The target is a phage head closure protein from Epibacterium ulvae, possibly just one domain of it. Its sequence is: MHLIERVEFHSPLEERDRLGGRKPRWNSEFPTRAAFQYLRGGEKVLAGRIAGTQTLIATIRKSDLSDGVENSWMMLDRATGKEYAIRGIEPNRDKPRQYLDILCETVT

The starting binder is a nanobody of 114 residues: QVQLVESGGGLVQAEGSLRLSCLVSGDISDLYTLGWYRQAPGKQREFVARILDDGITHYADSVRGRFTISKDNSKKTLYLQMGSLQPEDTAVYYCRLAAEGDYWGQGTQVTVSS

Predicted structure:
């Protein structure tokens, strides 16, 4: 497995503006390398994504930092600036003690 | 082999200042997070500050405005400038590197007397 992509994981921050309103912000927690697997649905999903949305699996190395990633977090692709919502986090099917698979979806 | 060595801890009076250093040795990835954590007796270890490889910093609310994290890439050294120290800042301070592994230093004691 070749982890060539550069990503950052951001945790959510809730901040208040000066009027007490909510202002969602991101806290940049750590960068890591990832391998992207762009999801084309199986034989039942041709190009089957909502316009402007891309789904992928990001495989990253397990660590104390990556084990703390949660579905409320965001993944940033450093090369493109694209932000991905995290839809699921599972141990890697083939090497579950070494890698995590993160189901990611772009936000339009 | 990555190693982290903290220094600069000690005894200081309230409102005083200290500068902690963490020397990073070994070959590390160009993608990393360096940070400071602290643990007071009887308490859980808590995040203090972190700096990423690209220079972005984050601080715990309890230290924001009083502490400054920085790094010197040429010296492979992480710093924590601690100002306006209070007795509640008393703890063992740990340096942490997250890169291709998760590495911790041995810790350095900071004691703030009233």
């Amino acid at each position: 497995m070749h982890l060539i992509e550069r990503v950052e994981f951001h945790s959510p921050l809730e901040e208040r503006d000066r009027l007490g309103g909510r202002k969602p912000r991101w806290n940049s927690e750590f960068p890591t390398r990832a391998a992207f697997q762009y999801l084309r649905g199986g034989e039942k999903v041709l190009a089957g994504r909502i316009a402007g949305t891309q789904t992928l699996i990001a495989t990253i190395r397990k660590s104390d930092l990556s084990d703390g990633v949660e579905n409320s977090w965001m993944m940033l692709d450093r090369a493109t600036g694209k932000e991905y919502a995290i839809r699921g986090i599972e141990p890697n099917r083939d090497k579950p003690r070494q890698y995590l698979d993160i189901l990611c979806e772009t936000v339009t | 082999q990555v190693q982290l060595v903290e220094s600069g801890g000690g005894l200081v009076q309230a409102e005083g200042s200290l500068r902690l250093s963490c020397l990073v040795s070994g070959d590390i990835s160009d993608l990393y997070t360096l940070g400071w954590y602290r643990q007071a007796p009887g308490k859980q270890r808590e995040f203090v500050a972190r700096i990423l490889d690209d220079g972005i910093t984050h601080y715990a609310d309890s230290v924001r405005g009083r502490f400054t994290i920085s790094k010197d890439n040429s010296k492979k050294t992480l710093y924590l400038q601690m100002g306006s120290l209070q007795p509640e800042d008393t703890a063992v301070y740990y340096c942490r590197l997250a890169a291709e592994g998760d590495y911790w230093g041995q810790g350095t004691q900071v004691t703030v007397s009233s």

This nanobody has no reliable modelled position on the target. Nothing here has been tested at the bench, so all structures and effects on binding are computed. Numbering runs sequentially along each chain, and swaps are always in the binder, whose binding loops are CDR1, CDR2 and CDR3. Each design is compared with its parent, the best design so far.

What happens with arginine in place of Leu31 in CDR1 and aspartate in place of Glu100 in CDR3? Predicted affinity is lower. A hydrophobic side chain becomes positive and an acid gets shorter, but neither design docks convincingly, so contacts cannot explain the drop.

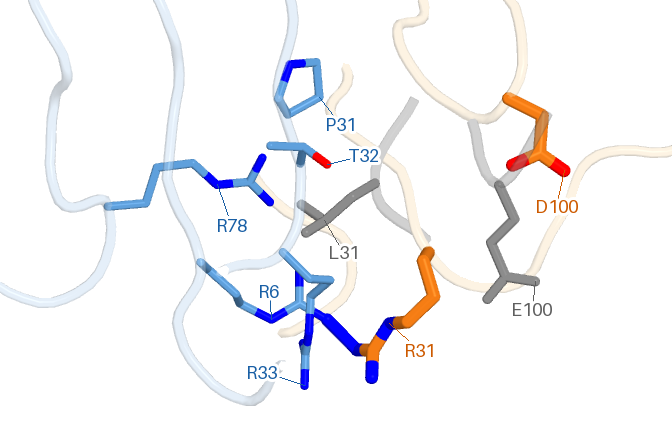
Arg31 and Asp100 with target Arg6, Pro31, Thr32, Arg33 and Arg78, with old side chains gray, new ones orange and target residues blue. Throughout, dashed lines are the polar contacts of just the one model drawn; the text follows the consensus of the predictions, so the two can differ.

How about serine in place of Asp53 in CDR2 and tryptophan in place of Asp102 in CDR3? The pair is predicted to impair binding. It sheds negative charge and adds a bulky ring, and the placement remains uncertain.

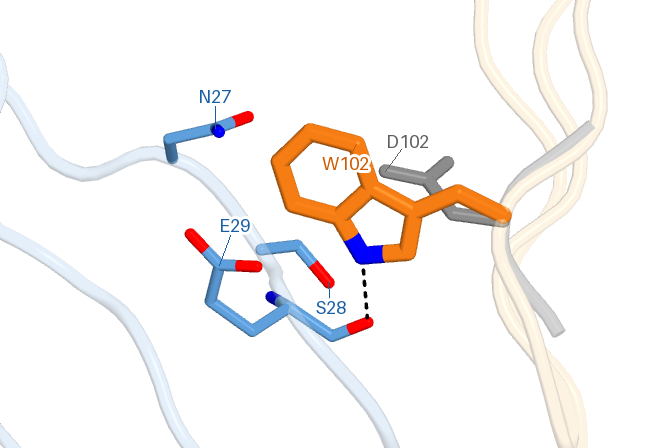
Trp102 with target Asn27, Ser28 and Glu29, the old binder laid onto the new pose.

What if those positions take asparagine in place of Asp53 and leucine in place of Asp102? Predicted affinity decreases. These neutral replacements are closer in size to aspartate, but again there is no dependable interface to interpret.

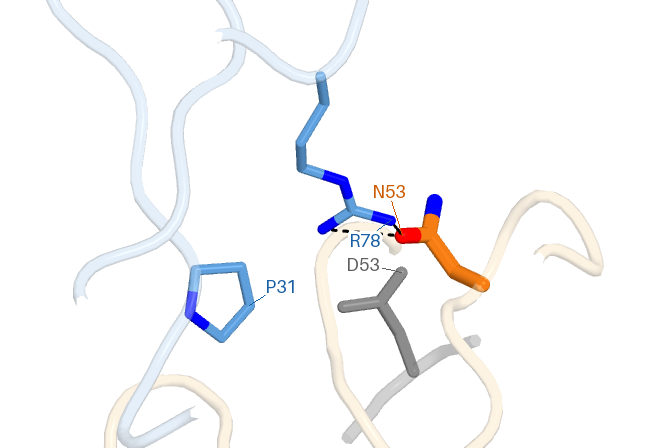
The Asn53 swap with target Pro31 and Arg78.

What comes of aspartate in place of Tyr32 in CDR1, aspartate in place of Arg50 in CDR2 and lysine in place of Arg96 in CDR3? The modelled interaction gets weaker. The loops become more negative, though without a settled pose the cause is unclear.

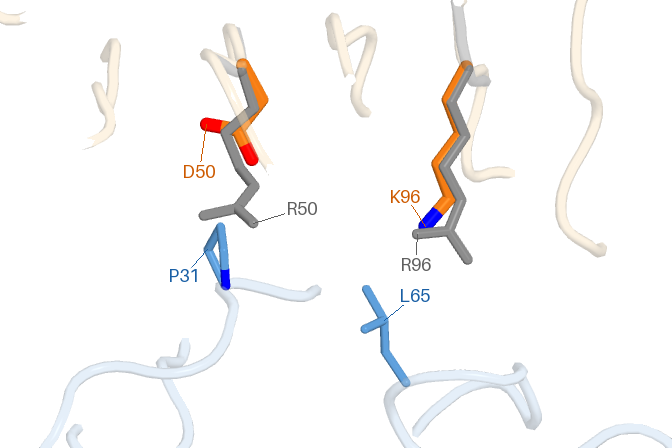
Asp50 and Lys96 with target Pro31 and Leu65, the old binder laid onto the new pose.

How does CDR2 take phenylalanine in place of Leu52 and proline in place of Asp54? Predicted affinity is lower. One adds bulk and the other restricts the backbone, and the nanobody still finds no clear seat. The starting design remains the parent.

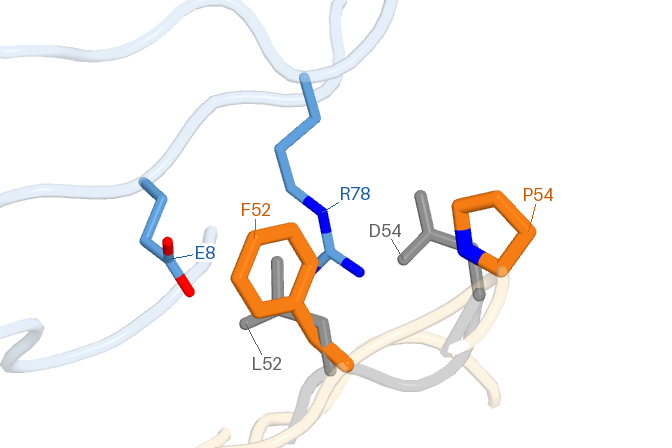
Phe52 and Pro54 with target Glu8 and Arg78, the old binder laid onto the new pose.

What about aspartate in place of Ser29 in CDR1 and lysine in place of His58 in CDR2? The modelled interface improves greatly, and a credible pose appears. Asp29 lies against the target's Arg33 and forms a salt bridge with it, while Lys58 bridges to the target's Glu29. Both partners are strand residues, and matching their charges plausibly anchors the two loops. This design becomes the parent.

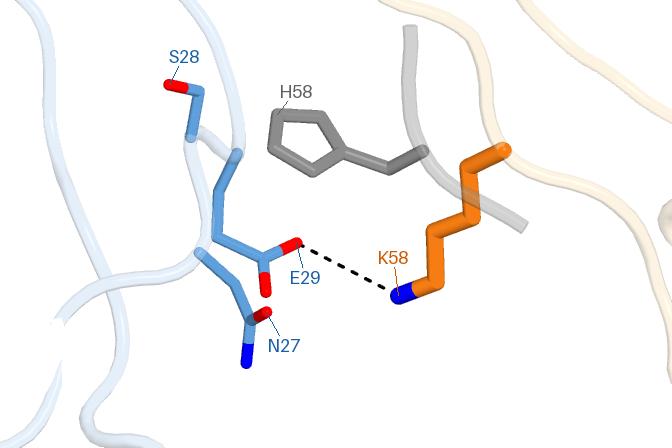
The Lys58 swap with target Asn27, Ser28 and Glu29.

What follows from serine in place of Asp54 in CDR2 and threonine in place of Glu100 in CDR3? Predicted affinity increases. Asp54 bridges to target Arg78 but also sits near the like charge of target Glu8; serine only grazes Arg78. Thr100 brushes target Arg61, giving up glutamate's backbone hydrogen bond, and binder Arg50 loses its bond to the backbone of target Glu29. Relief from repulsion may outweigh these losses, though the swaps are not separated. Both carry forward.

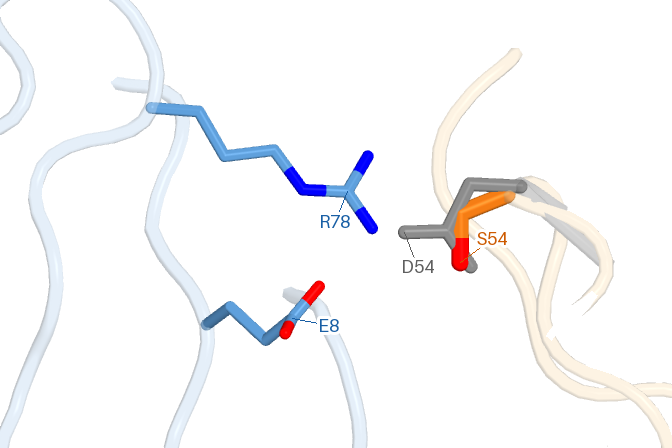
The Ser54 swap with target Glu8 and Arg78.

How does the new parent respond to asparagine in place of Asp30 in CDR1 and phenylalanine in place of Leu52 in CDR2? The modelled interaction gets much weaker, and the pose becomes unreliable. In the parent, Asp30 forms salt bridges with target Arg6 and Arg33, which a neutral amide cannot do. Leu52 rests on target Ser28, Glu29 and Pro31, where a ring may not fit. Either swap could be responsible.

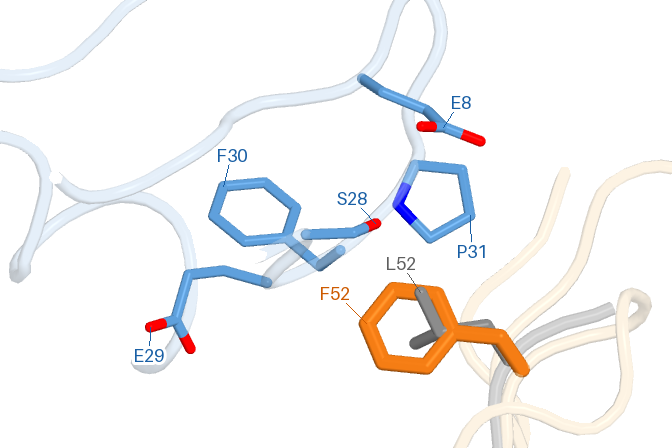
The Phe52 swap with target Glu8, Ser28, Glu29, Phe30 and Pro31.

What do threonine in place of Arg50 and isoleucine in place of Leu52, both in CDR2, do? Predicted affinity is far lower. Arg50 hydrogen-bonds to the backbone of target Ser28, whereas the short threonine makes no lasting contact. Isoleucine keeps only target Pro31 among leucine's partners, and binder Asp29 stops packing against target Arg33. Reach and branching both seem to matter along this strand.

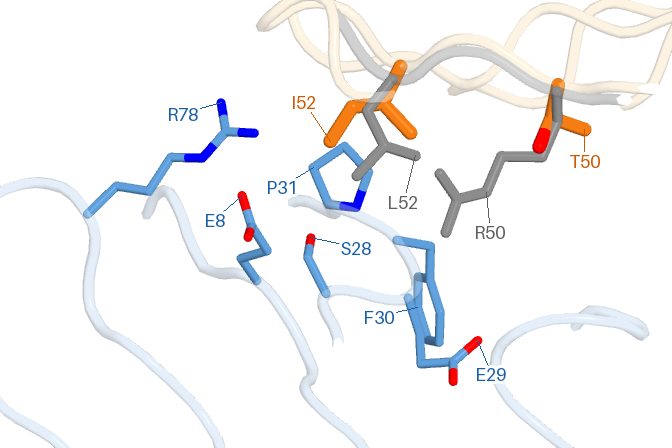
Ile52 and Thr50 with target Glu8, Ser28, Glu29, Phe30, Pro31 and Arg78.

What is the effect of glutamate in place of Asp30 in CDR1, tyrosine in place of Ser54 in CDR2 and histidine in place of Arg96 in CDR3? The modelled interface deteriorates sharply. Glu30 keeps aspartate's salt bridges, and Tyr54 leans on target Arg78, but His96 drops arginine's bridge to target Asp64. Binder Thr33 and Lys58 gain contacts, while Leu31 leaves target Arg33 and Arg78 and Arg50 loses its hydrogen bond. The broken bridge is a likely contributor, though it is not isolated.

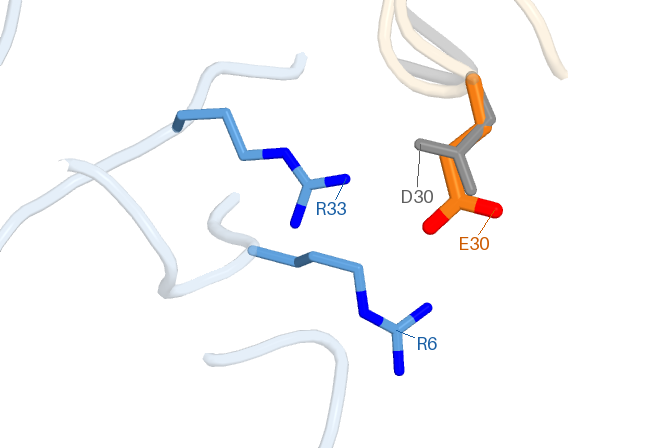
The Glu30 swap with target Arg6 and Arg33.

Next, what of asparagine in place of Tyr32 in CDR1 and proline in place of Leu52 in CDR2? Predicted affinity decreases steeply, and no trustworthy pose remains. Tyr32 only skims target Pro31, so losing leucine's broader packing is the readier explanation, although the tyrosine might also support its own loop.

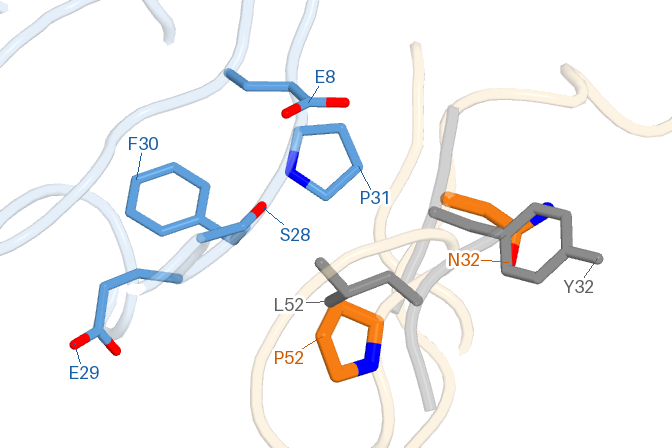
Pro52 and Asn32 with target Glu8, Ser28, Glu29, Phe30 and Pro31.

How does CDR1 fare with isoleucine in place of Asp29 and glycine in place of Leu31? These swaps are predicted to impair binding severely, and the docking turns uncertain. Isoleucine cannot form aspartate's salt bridge to target Arg33. Glycine has no side chain to fill the space where Leu31 lies against target Arg6, Pro31, Thr32, Arg33 and Arg78.

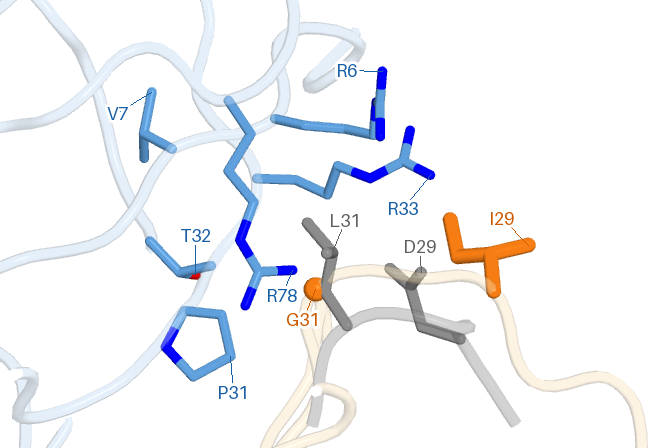
Gly31 and Ile29 with target Arg6, Val7, Pro31, Thr32, Arg33 and Arg78.

What happens with serine in place of Asp29, aspartate in place of Ser54 and glutamate in place of Thr100, one in each loop? Predicted affinity is much lower. Ser29 has no salt bridge and hardly reaches target Arg33. Asp54 regains both its bridge to target Arg78 and its awkward closeness to Glu8. Glu100, like threonine, just grazes target Arg61, and binder Leu31 slips off Arg78. This is the starting sequence with only Lys58 added, which suggests that the lysine alone does not account for the earlier gains.

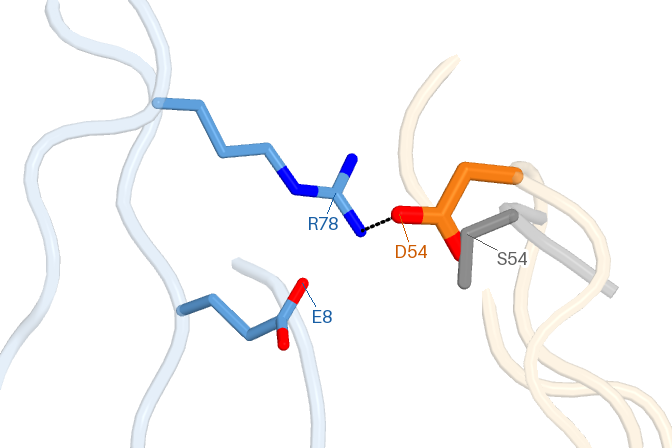
The Asp54 swap with target Glu8 and Arg78.

And histidine in place of Arg50 in CDR2, with glutamine in place of Thr100 in CDR3? The modelled interaction gets far weaker. Gln100 gains a backbone hydrogen bond to target Arg61, but His50 loses arginine's bond to target Ser28 and only brushes Glu29. Binder Leu52 also leaves Ser28, and Leu31 leaves target Arg78. As with threonine, a shorter residue at position 50 seems unable to hold the strand.

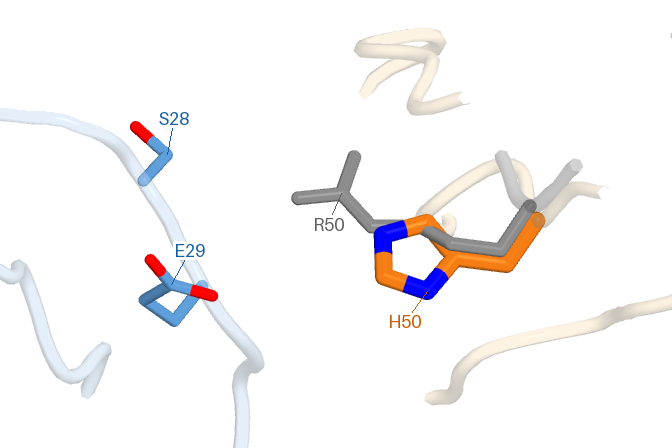
The His50 swap with target Ser28 and Glu29.

What results from arginine in place of both Tyr32 in CDR1 and Ala98 in CDR3? Predicted affinity decreases greatly, and the binder has no definite placement. The old residues only lightly touch target Pro31 and Leu65, respectively. Long positive side chains may suit these hydrophobic neighbours poorly, but no contacts remain to check this.

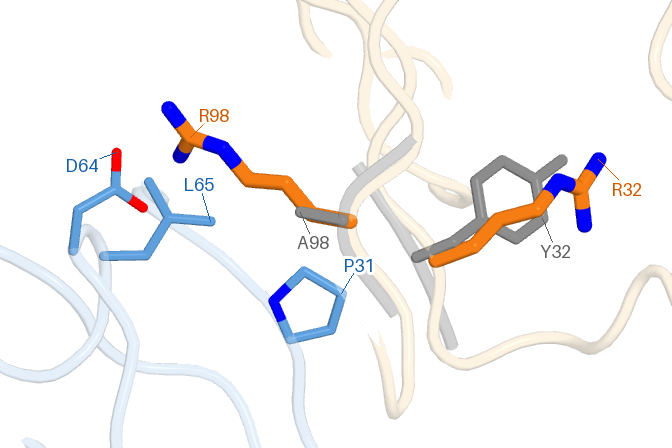
Arg98 and Arg32 with target Pro31, Asp64 and Leu65, the variant laid onto the parent's pose.

What about valine in place of Thr33 in CDR1, threonine in place of Ile56 in CDR2 and glutamate in place of Ala98 in CDR3? The modelled interface improves. Where Thr33 skims target Phe30, Pro31 and the helix residue Leu65, valine trades a hydroxyl for a methyl and nestles against Phe30 and Leu65. Glu98 also packs against Leu65, presumably through its carbon stem. Thr56 has a looser hold on target Ser28 than isoleucine, and binder Leu31 leaves target Arg78, but Arg50 gains a salt bridge to target Glu29. Closer hydrophobic packing and that bridge may share the credit. All three swaps pass into the new parent.

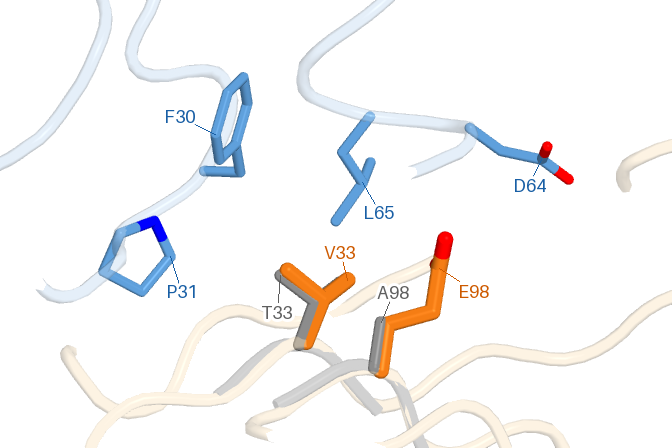
Val33 and Glu98 with target Phe30, Pro31, Asp64 and Leu65.

How does this parent take phenylalanine in place of Asp29 in CDR1 and glutamate in place of Asp53 in CDR2? Predicted affinity is far lower, and the pose is no longer dependable. Phenylalanine removes the charge that pairs with target Arg33. Glutamate keeps the charge with which Asp53 bridges to target Arg78, though its extra length might misplace it. Both swaps are dropped.

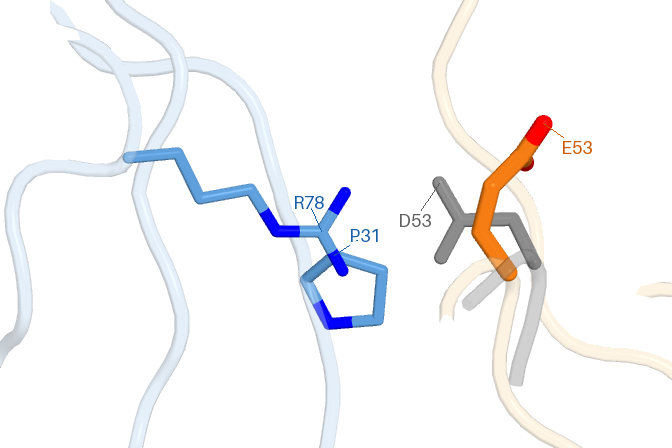
The Glu53 swap with target Pro31 and Arg78, the variant laid onto the parent's pose.

The best design overall carries Asp29, Val33, Ser54, Thr56, Lys58, Glu98 and Thr100. Its modelled interface is well defined, and its predicted affinity is far higher than at the start. Its sequence is: QVQLVESGGGLVQAEGSLRLSCLVSGDIDDLYVLGWYRQAPGKQREFVARILDSGTTKYADSVRGRFTISKDNSKKTLYLQMGSLQPEDTAVYYCRLEATGDYWGQGTQVTVSS

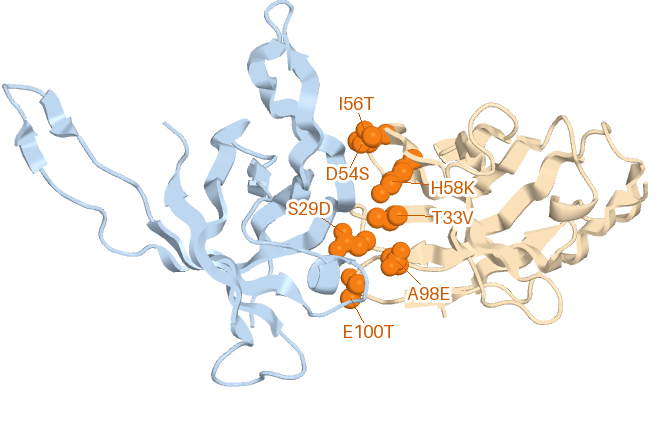
The final complex, with the target pale blue, the binder pale orange and side chains that differ from the start as orange spheres.

What does this target want from a binder? The predictions favor a hydrophobic core flanked by matched charges, although swaps made in groups leave each residue's share uncertain. In the core, binder Leu31, Val33 and Leu52 cover the target strand from Ser28 to Arg33. Val33 and Glu98 meet target Leu65, and Thr100 rests on target Arg61.

Around this core, the predictions favor acids at binder positions 29, 30 and 53, facing target Arg33, Arg6 and Arg78. They favor long basic side chains at 50 and 58 for target Glu29, and arginine at 96 for target Asp64. A small neutral residue appears to suit position 54, near target Glu8.

The predictions argue against removing those paired charges, shortening Arg50, reshaping Leu52, or replacing Leu31 or Tyr32 in the ways tried. Like charges side by side also seem best avoided. One such pairing remains, binder Asp102 beside target Asp64, but position 102 is varied only in designs without a reliable pose, so its preference is still open.